User: How does this starting minibinder sit on its target, an ABM domain-containing protein from Actinomycetes?

Target: MTRVSVKDQYYTLVNIFETSPEHQHRLIDIWQSLGAADERTGLVSVNAHLSHDGNSVISYIQWRDKAAWEGILVDPGRQERFKEVLTFATFDSIHCEVVYTQRNPKLGEPTIEITEQQDVFTVVEVARTRSKSQQDALLAAVTQPNTVLDATPGYVSHSVHRDFEGEAVVSYSQWESEDAYRAFRAAGDAQDAEPSALDDVDVREYTLKIAYITEATTV

Starting binder: DMKVKEYKIKVVIEDGDKTIYITIRIYIVTYDNIIYIVIFMKIIIEDKKTGIRTTKYFYIFVPVEEEN

Folding the sequences together gives this model.
Amino acid sequence: MTRVSVKDQYYTLVNIFETSPEHQHRLIDIWQSLGAADERTGLVSVNAHLSHDGNSVISYIQWRDKAAWEGILVDPGRQERFKEVLTFATFDSIHCEVVYTQRNPKLGEPTIEITEQQDVFTVVEVARTRSKSQQDALLAAVTQPNTVLDATPGYVSHSVHRDFEGEAVVSYSQWESEDAYRAFRAAGDAQDAEPSALDDVDVREYTLKIAYITEATTV
Amino acid sequence: DMKVKEYKIKVVIEDGDKTIYITIRIYIVTYDNIIYIVIFMKIIIEDKKTGIRTTKYFYIFVPVEEEN
Repeated sequence: MTRVSVKDQYYTLVNIFETSPEHQHRLIDIWQSLGAADERTGLVSVNAHLSHDGNSVISYIQWRDKAAWEGILVDPGRQERFKEVLTFATFDSIHCEVVYTQRNPKLGEPTIEITEQQDVFTVVEVARTRSKSQQDALLAAVTQPNTVLDATPGYVSHSVHRDFEGEAVVSYSQWESEDAYRAFRAAGDAQDAEPSALDDVDVREYTLKIAYITEATTV
Repeated sequence: DMKVKEYKIKVVIEDGDKTIYITIRIYIVTYDNIIYIVIFMKIIIEDKKTGIRTTKYFYIFVPVEEEN
């Protein structure tokens, strides 16, 4: 199963596809065919999600390092499949690293897991930043231990990701249910710290559809 | 055995009430005596009055065979 931790230092891609409800499943089909037949040295995991609004797919992909990711630059099969995707979707890619993780202490080990075997409600927040200075300021605020969350019913975990170019901060959070997430948001405690300085924040809700770990060495 | 050279070009275009930021990343990759050219283009359109940004991302793959 996929693990999210600061210590693993994976080269992480958050790939955001914008599409429409009638085409959303086509993106998932592409990863199903890719994952089964396309083993790569240094690919660690693939985790594809459907947005609840039907307009987006996010893939959360872990590579051992940047050089492993660069191997896709010489893969013409992936290029042909991606060309098909661009006929019905747009694409954005955030290359990032995990800089903070927190997991509800009632769940035992602090390691975050992404797995199809658990029916969790996933929330992904993408905050676009205009400079490394703005990114650093946001990171300082969002990488502090949050004891309110530890006491919140239905909180599972969250992880914070730094875009390498200073252009985004991504938060990936897990909740036991949509109701638990909505109750937390309705309580409103996080809203009193929402300055207008962050003007480009996208928060969407997702269901994990595909998660697998690839073995880098044994085909 | 894989050699990667990365080039980044940034362009800023002012167009009335919009600012357009273009980032072009060019990878020149040598692998097994074949040269590959891979280009990523990111376009950000920002409304100057609201600060709202729209982002588009383009991916171009151009395999170039080595001549011997």

Reply: The binder lays its strands across the target's helical residues W69, L73, V74, Q79 and F82, with salt bridges to the target's K66, R130, E165 and E167 nearby. All structures and outcomes here are computed, so any statement about binding is a prediction rather than a measurement.

User: The first trial is Y27→M, in the binder's second strand. The tyrosine rests against the target's W69 and L73. What happens?

Reply: The replacement is computed to be unfavorable, and the binder can no longer be placed reliably. Flexible methionine may be a poor substitute for a broad, rigid ring on this hydrophobic patch. The starting design remains the current lead.

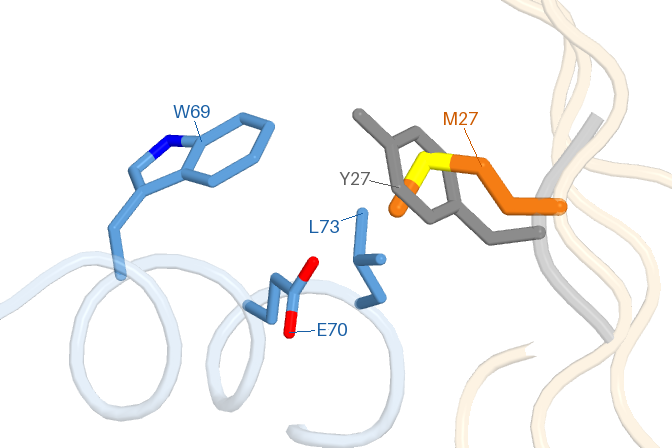
Binder Y27→M near target W69, E70 and L73, with the old side chain gray, the new one orange and target residues blue. Here and below, any dashes link polar atoms that lie close in one sampled model; the text follows the consensus of the predictions, so the two can differ.

User: What about K8→I, in the first strand, where lysine forms a salt bridge with the target's E165?

Reply: The prediction hardly moves, so the lysine stays. Isoleucine only grazes E165, and binder Y59 loses its hydrogen bond to the target's Q79. The salt bridge seems dispensable, perhaps because water competes for such charges.

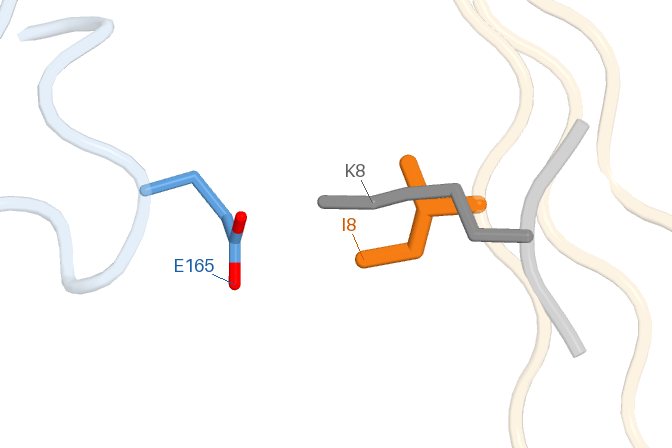
Binder K8→I beside target E165.

User: On the same strand, V4 lies against the target's E70. How does V4→A fare?

Reply: It is a predicted loss and is dropped. No dependable pose emerges. Alanine offers less surface and favors strands less than valine, so either packing or the strand itself may suffer.

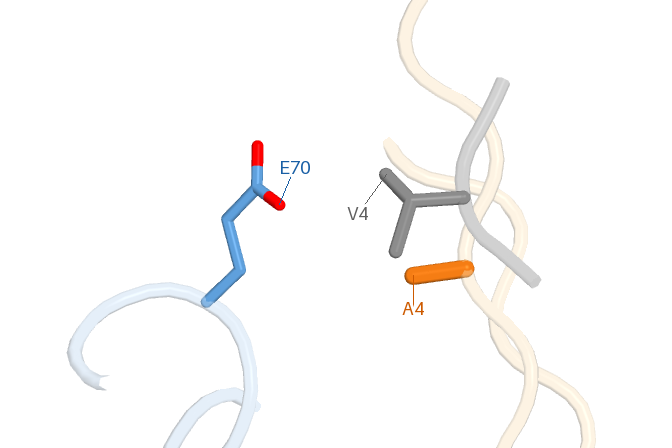
Binder V4→A beside target E70.

User: P63, in the fourth strand, has no lasting contact with the target. What does P63→Q do?

Reply: It is computed to be favorable and becomes the current lead. Glutamine makes no lasting contact either, and binder Y59 loses its hydrogen bond to the target's Q79, so the contacts don't explain the result. Removing proline restores a backbone NH, which might suit the strand.

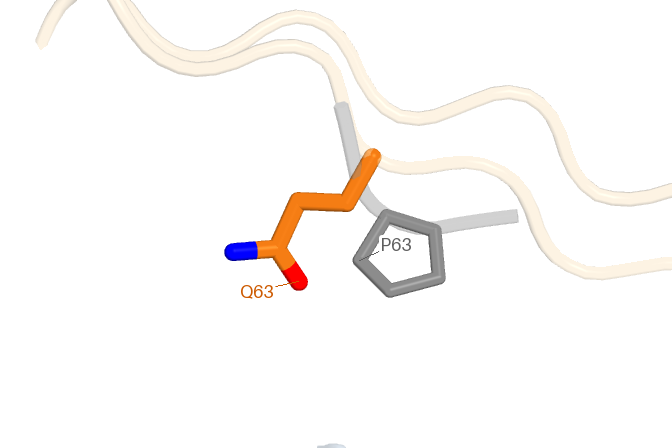
Binder P63→Q, with no target residue close enough to draw.

User: Also in that strand, Y57 touches the target's T90, F91 and D92. And Y57→N?

Reply: This is a predicted gain, and it is carried forward. Asparagine meets the target's L86, T90 and F91 and hydrogen-bonds to the F91 backbone, which may suit a small amide better than a bulky ring. Elsewhere, binder R25 gains a salt bridge to the target's E165, while binder F40 leaves the target's L73.

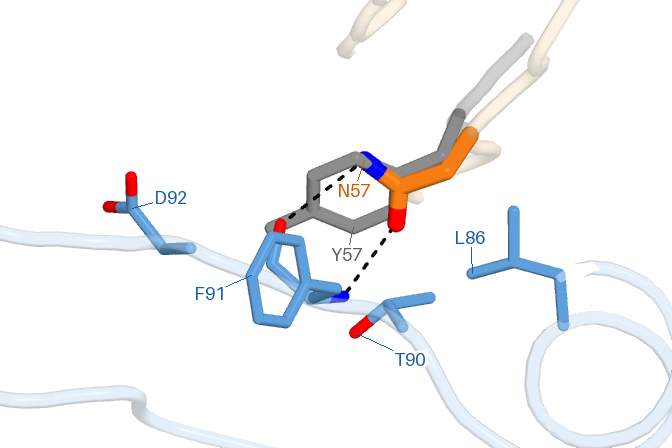
Binder Y57→N among target L86, T90, F91 and D92.

User: Take M2→I/Y59→F. M2, in a loop, touches the target's E70 and V74. Y59, in the fourth strand, hydrogen-bonds to the target's Q79 in the current lead and lies against Q79, F82 and K83.

Reply: The pair is computed to be neutral and is not kept. Isoleucine just brushes the target's G71 and V74, while phenylalanine keeps the ring's packing without the hydrogen bond. Both may be tolerated, or their effects may cancel.

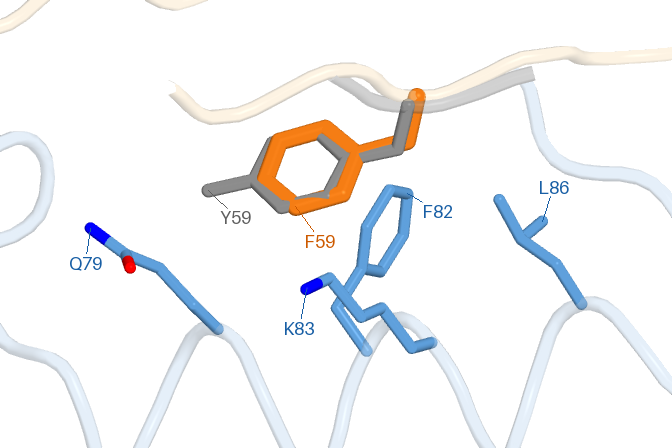
Binder Y59→F near target Q79, F82, K83 and L86.

User: What of R25→H, at the second strand's salt bridge to the target's E165?

Reply: There is no real predicted change, and arginine stays. Histidine, shorter and mostly uncharged, has no persistent target contact. As with binder K8, this particular bridge appears to add little.

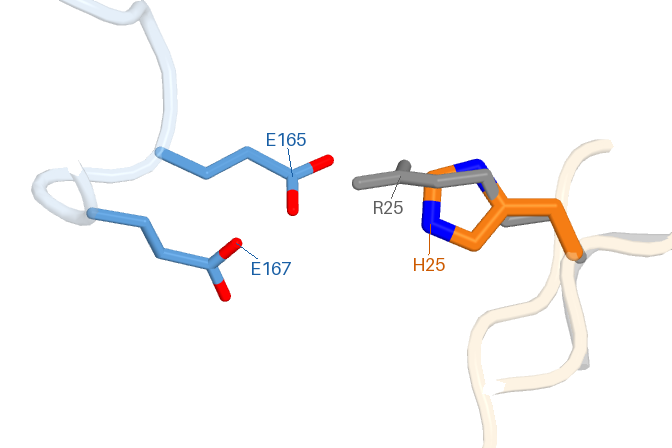
Binder R25→H near target E165 and E167.

User: How does Y59→W compare, given the tyrosine's hydrogen bond and packing at the target's Q79, F82 and K83?

Reply: It comes out level in the prediction and is set aside. Tryptophan also hydrogen-bonds to Q79 and touches Q79 and F82, though not K83, and binder F40 returns to the target's L73. This pose seems to accommodate different aromatic rings here.

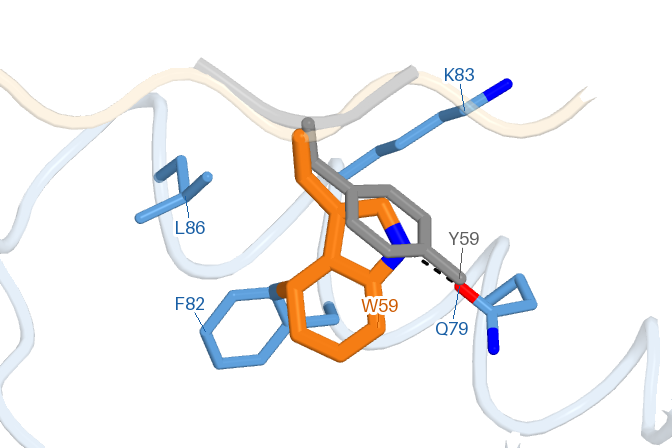
Binder Y59→W near target Q79, F82, K83 and L86.

User: In the third strand, Y36 leans on the target's V74. What follows from Y36→N?

Reply: It is computed to be neutral, leaving the current lead unchanged. Asparagine trades that packing for a hydrogen bond to the backbone of the target's L73, plausibly an even exchange.

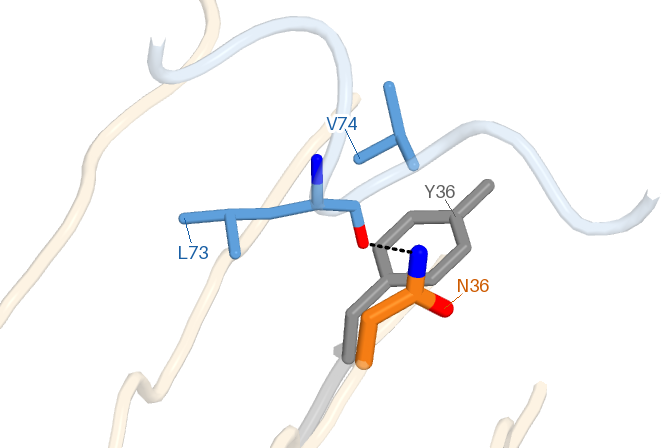
Binder Y36→N beside target L73 and V74.

User: And Y27→T, replacing the ring that lies on the target's W69 and L73?

Reply: That is a large predicted loss, with no trustworthy placement of the binder, so tyrosine stays. Threonine suits strands but is short and polar. Together with the methionine result, this suggests the patch needs a large aromatic side chain.

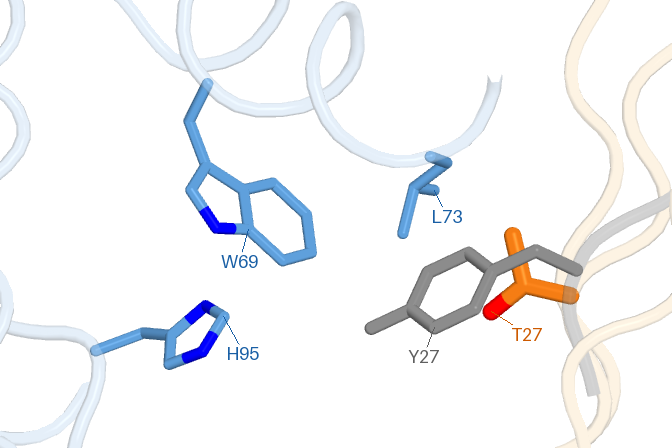
Binder Y27→T near target W69, L73 and H95.

User: K56, in a loop, only skims the target's T90. What about K56→P?

Reply: The replacement is computed to be favorable and joins the current lead. The pose shifts, with proline settling against the target's D92. Binder F40 now meets the target's L73, binder F58 meets its F82, and binder E46 bridges to its R130. Binder E6 moves away from the like-charged target E165, while binder N57 loses its hydrogen bond and packing with the target's F91. Proline's restricted backbone may favor this new arrangement.

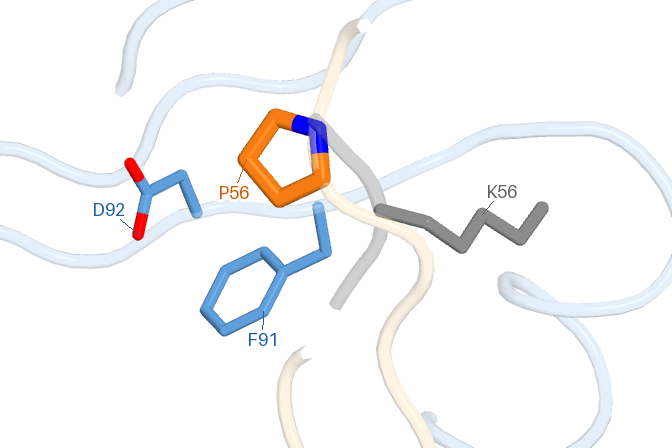
Binder K56→P near target F91 and D92, with the old binder laid onto the new pose.

User: Consider T55→L/Y59→F. T55, in the loop, contacts the target's E18, and Y59 now only grazes the target's L86.

Reply: Together they give a predicted gain, and both are kept. Leucine still lies against E18, while phenylalanine has no regular target contact. Binder K8 gains a salt bridge to the target's E167, and binder F58 reaches the target's L86. Leucine's larger nonpolar surface may help, but neither replacement is tested alone, so the credit can't be assigned.

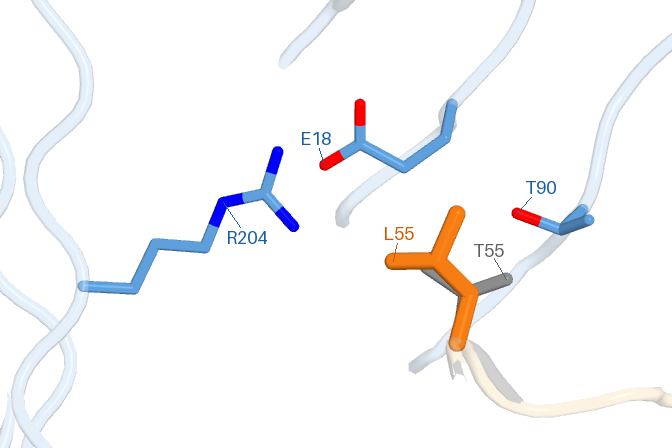
Binder T55→L near target E18, T90 and R204.

User: What does M2→L do, where methionine touches the target's E70 and V74?

Reply: It is computed to be strongly unfavorable and is discarded. Leucine touches the same two residues, though binder I60 loses contact with the target's K83. That hardly explains so large an effect. Branching alone is a doubtful cause, since isoleucine appeared in a neutral pair, albeit before the pose shifted.

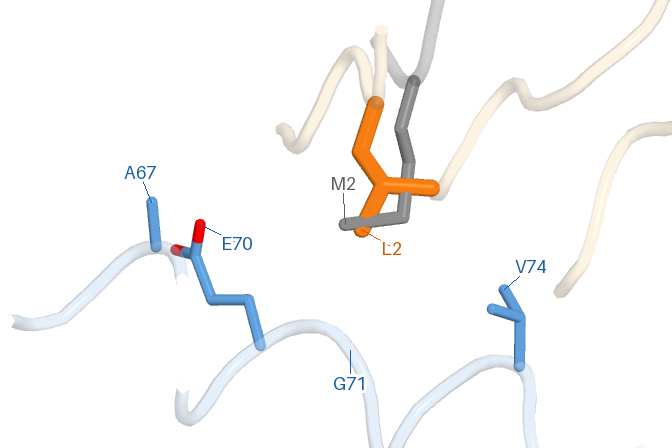
Binder M2→L near target A67, E70, G71 and V74.

User: V38, in the third strand, sits against the target's L73. How does V38→N turn out?

Reply: The prediction is essentially unchanged, and valine stays. Asparagine keeps the contact and adds hydrogen bonds to the target's Q79 and L73 backbone. These may only repay the cost of taking an amide out of water.

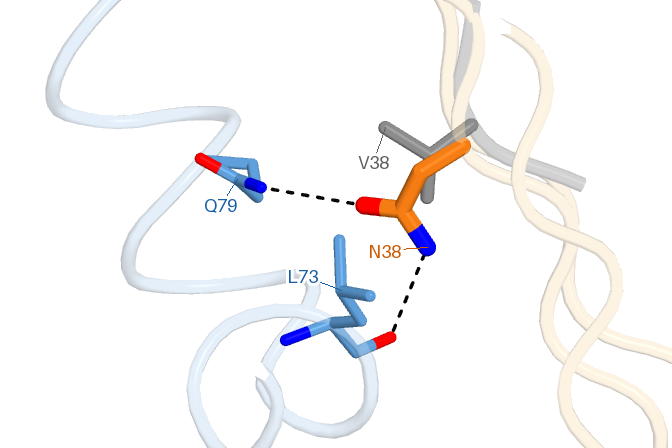
Binder V38→N beside target L73 and Q79.

User: And V38→N/I45→T, combining that replacement at the target's L73 with one at I45, a third-strand residue with no stable target contact?

Reply: This is computed to be neutral too, and is not adopted. Asparagine makes the same contacts, and threonine forms no lasting ones. Binder I60 gains contact with the target's L86, and binder V64 with its P76, apparently to little effect.

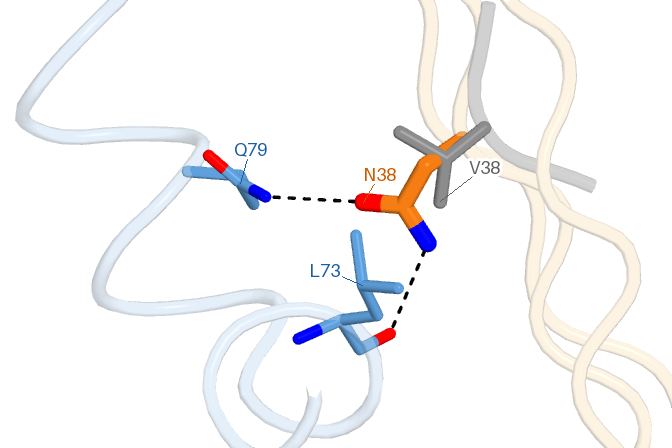
Binder V38→N, from the paired replacement, beside target L73 and Q79.

User: Which design is best overall?

Reply: The one carrying T55→L/K56→P/Y57→N/Y59→F/P63→Q, a large predicted gain over the start, with a confidently modelled interface.

Final binder: DMKVKEYKIKVVIEDGDKTIYITIRIYIVTYDNIIYIVIFMKIIIEDKKTGIRTLPNFFIFVQVEEEN

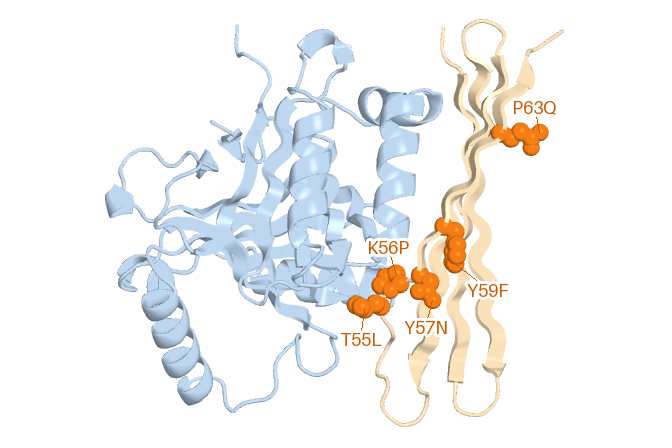
The final complex, with the target pale blue, the binder pale orange and side chains that differ from the start as orange spheres.

User: What does this target want from a binder?

Reply: The predictions favor nonpolar cover for the target's W69, L73 and V74, supplied by binder Y27, V29, Y31, Y36, V38 and F40. Tyrosine at 27 has the clearest support, while 36 and 38 each accept an asparagine that hydrogen-bonds to the target. Near the target's E70, they favor keeping binder M2 and V4.

They also favor proline at binder 56, glutamine over proline at 63, and L55 with F59 as a pair. N57 is a predicted gain in the earlier pose, though its hydrogen bond is later lost. In the final pose, binder F58, I60 and V62 supply hydrophobic side chains to the target surface spanning Q79, F82, K83, L86 and F91, although none is varied.

Individual salt bridges to the target's E165 seem expendable, and extra hydrogen bonds alone promise no gain. The replacements to avoid, by these predictions, are methionine or threonine at binder 27, alanine at 4 and leucine at 2.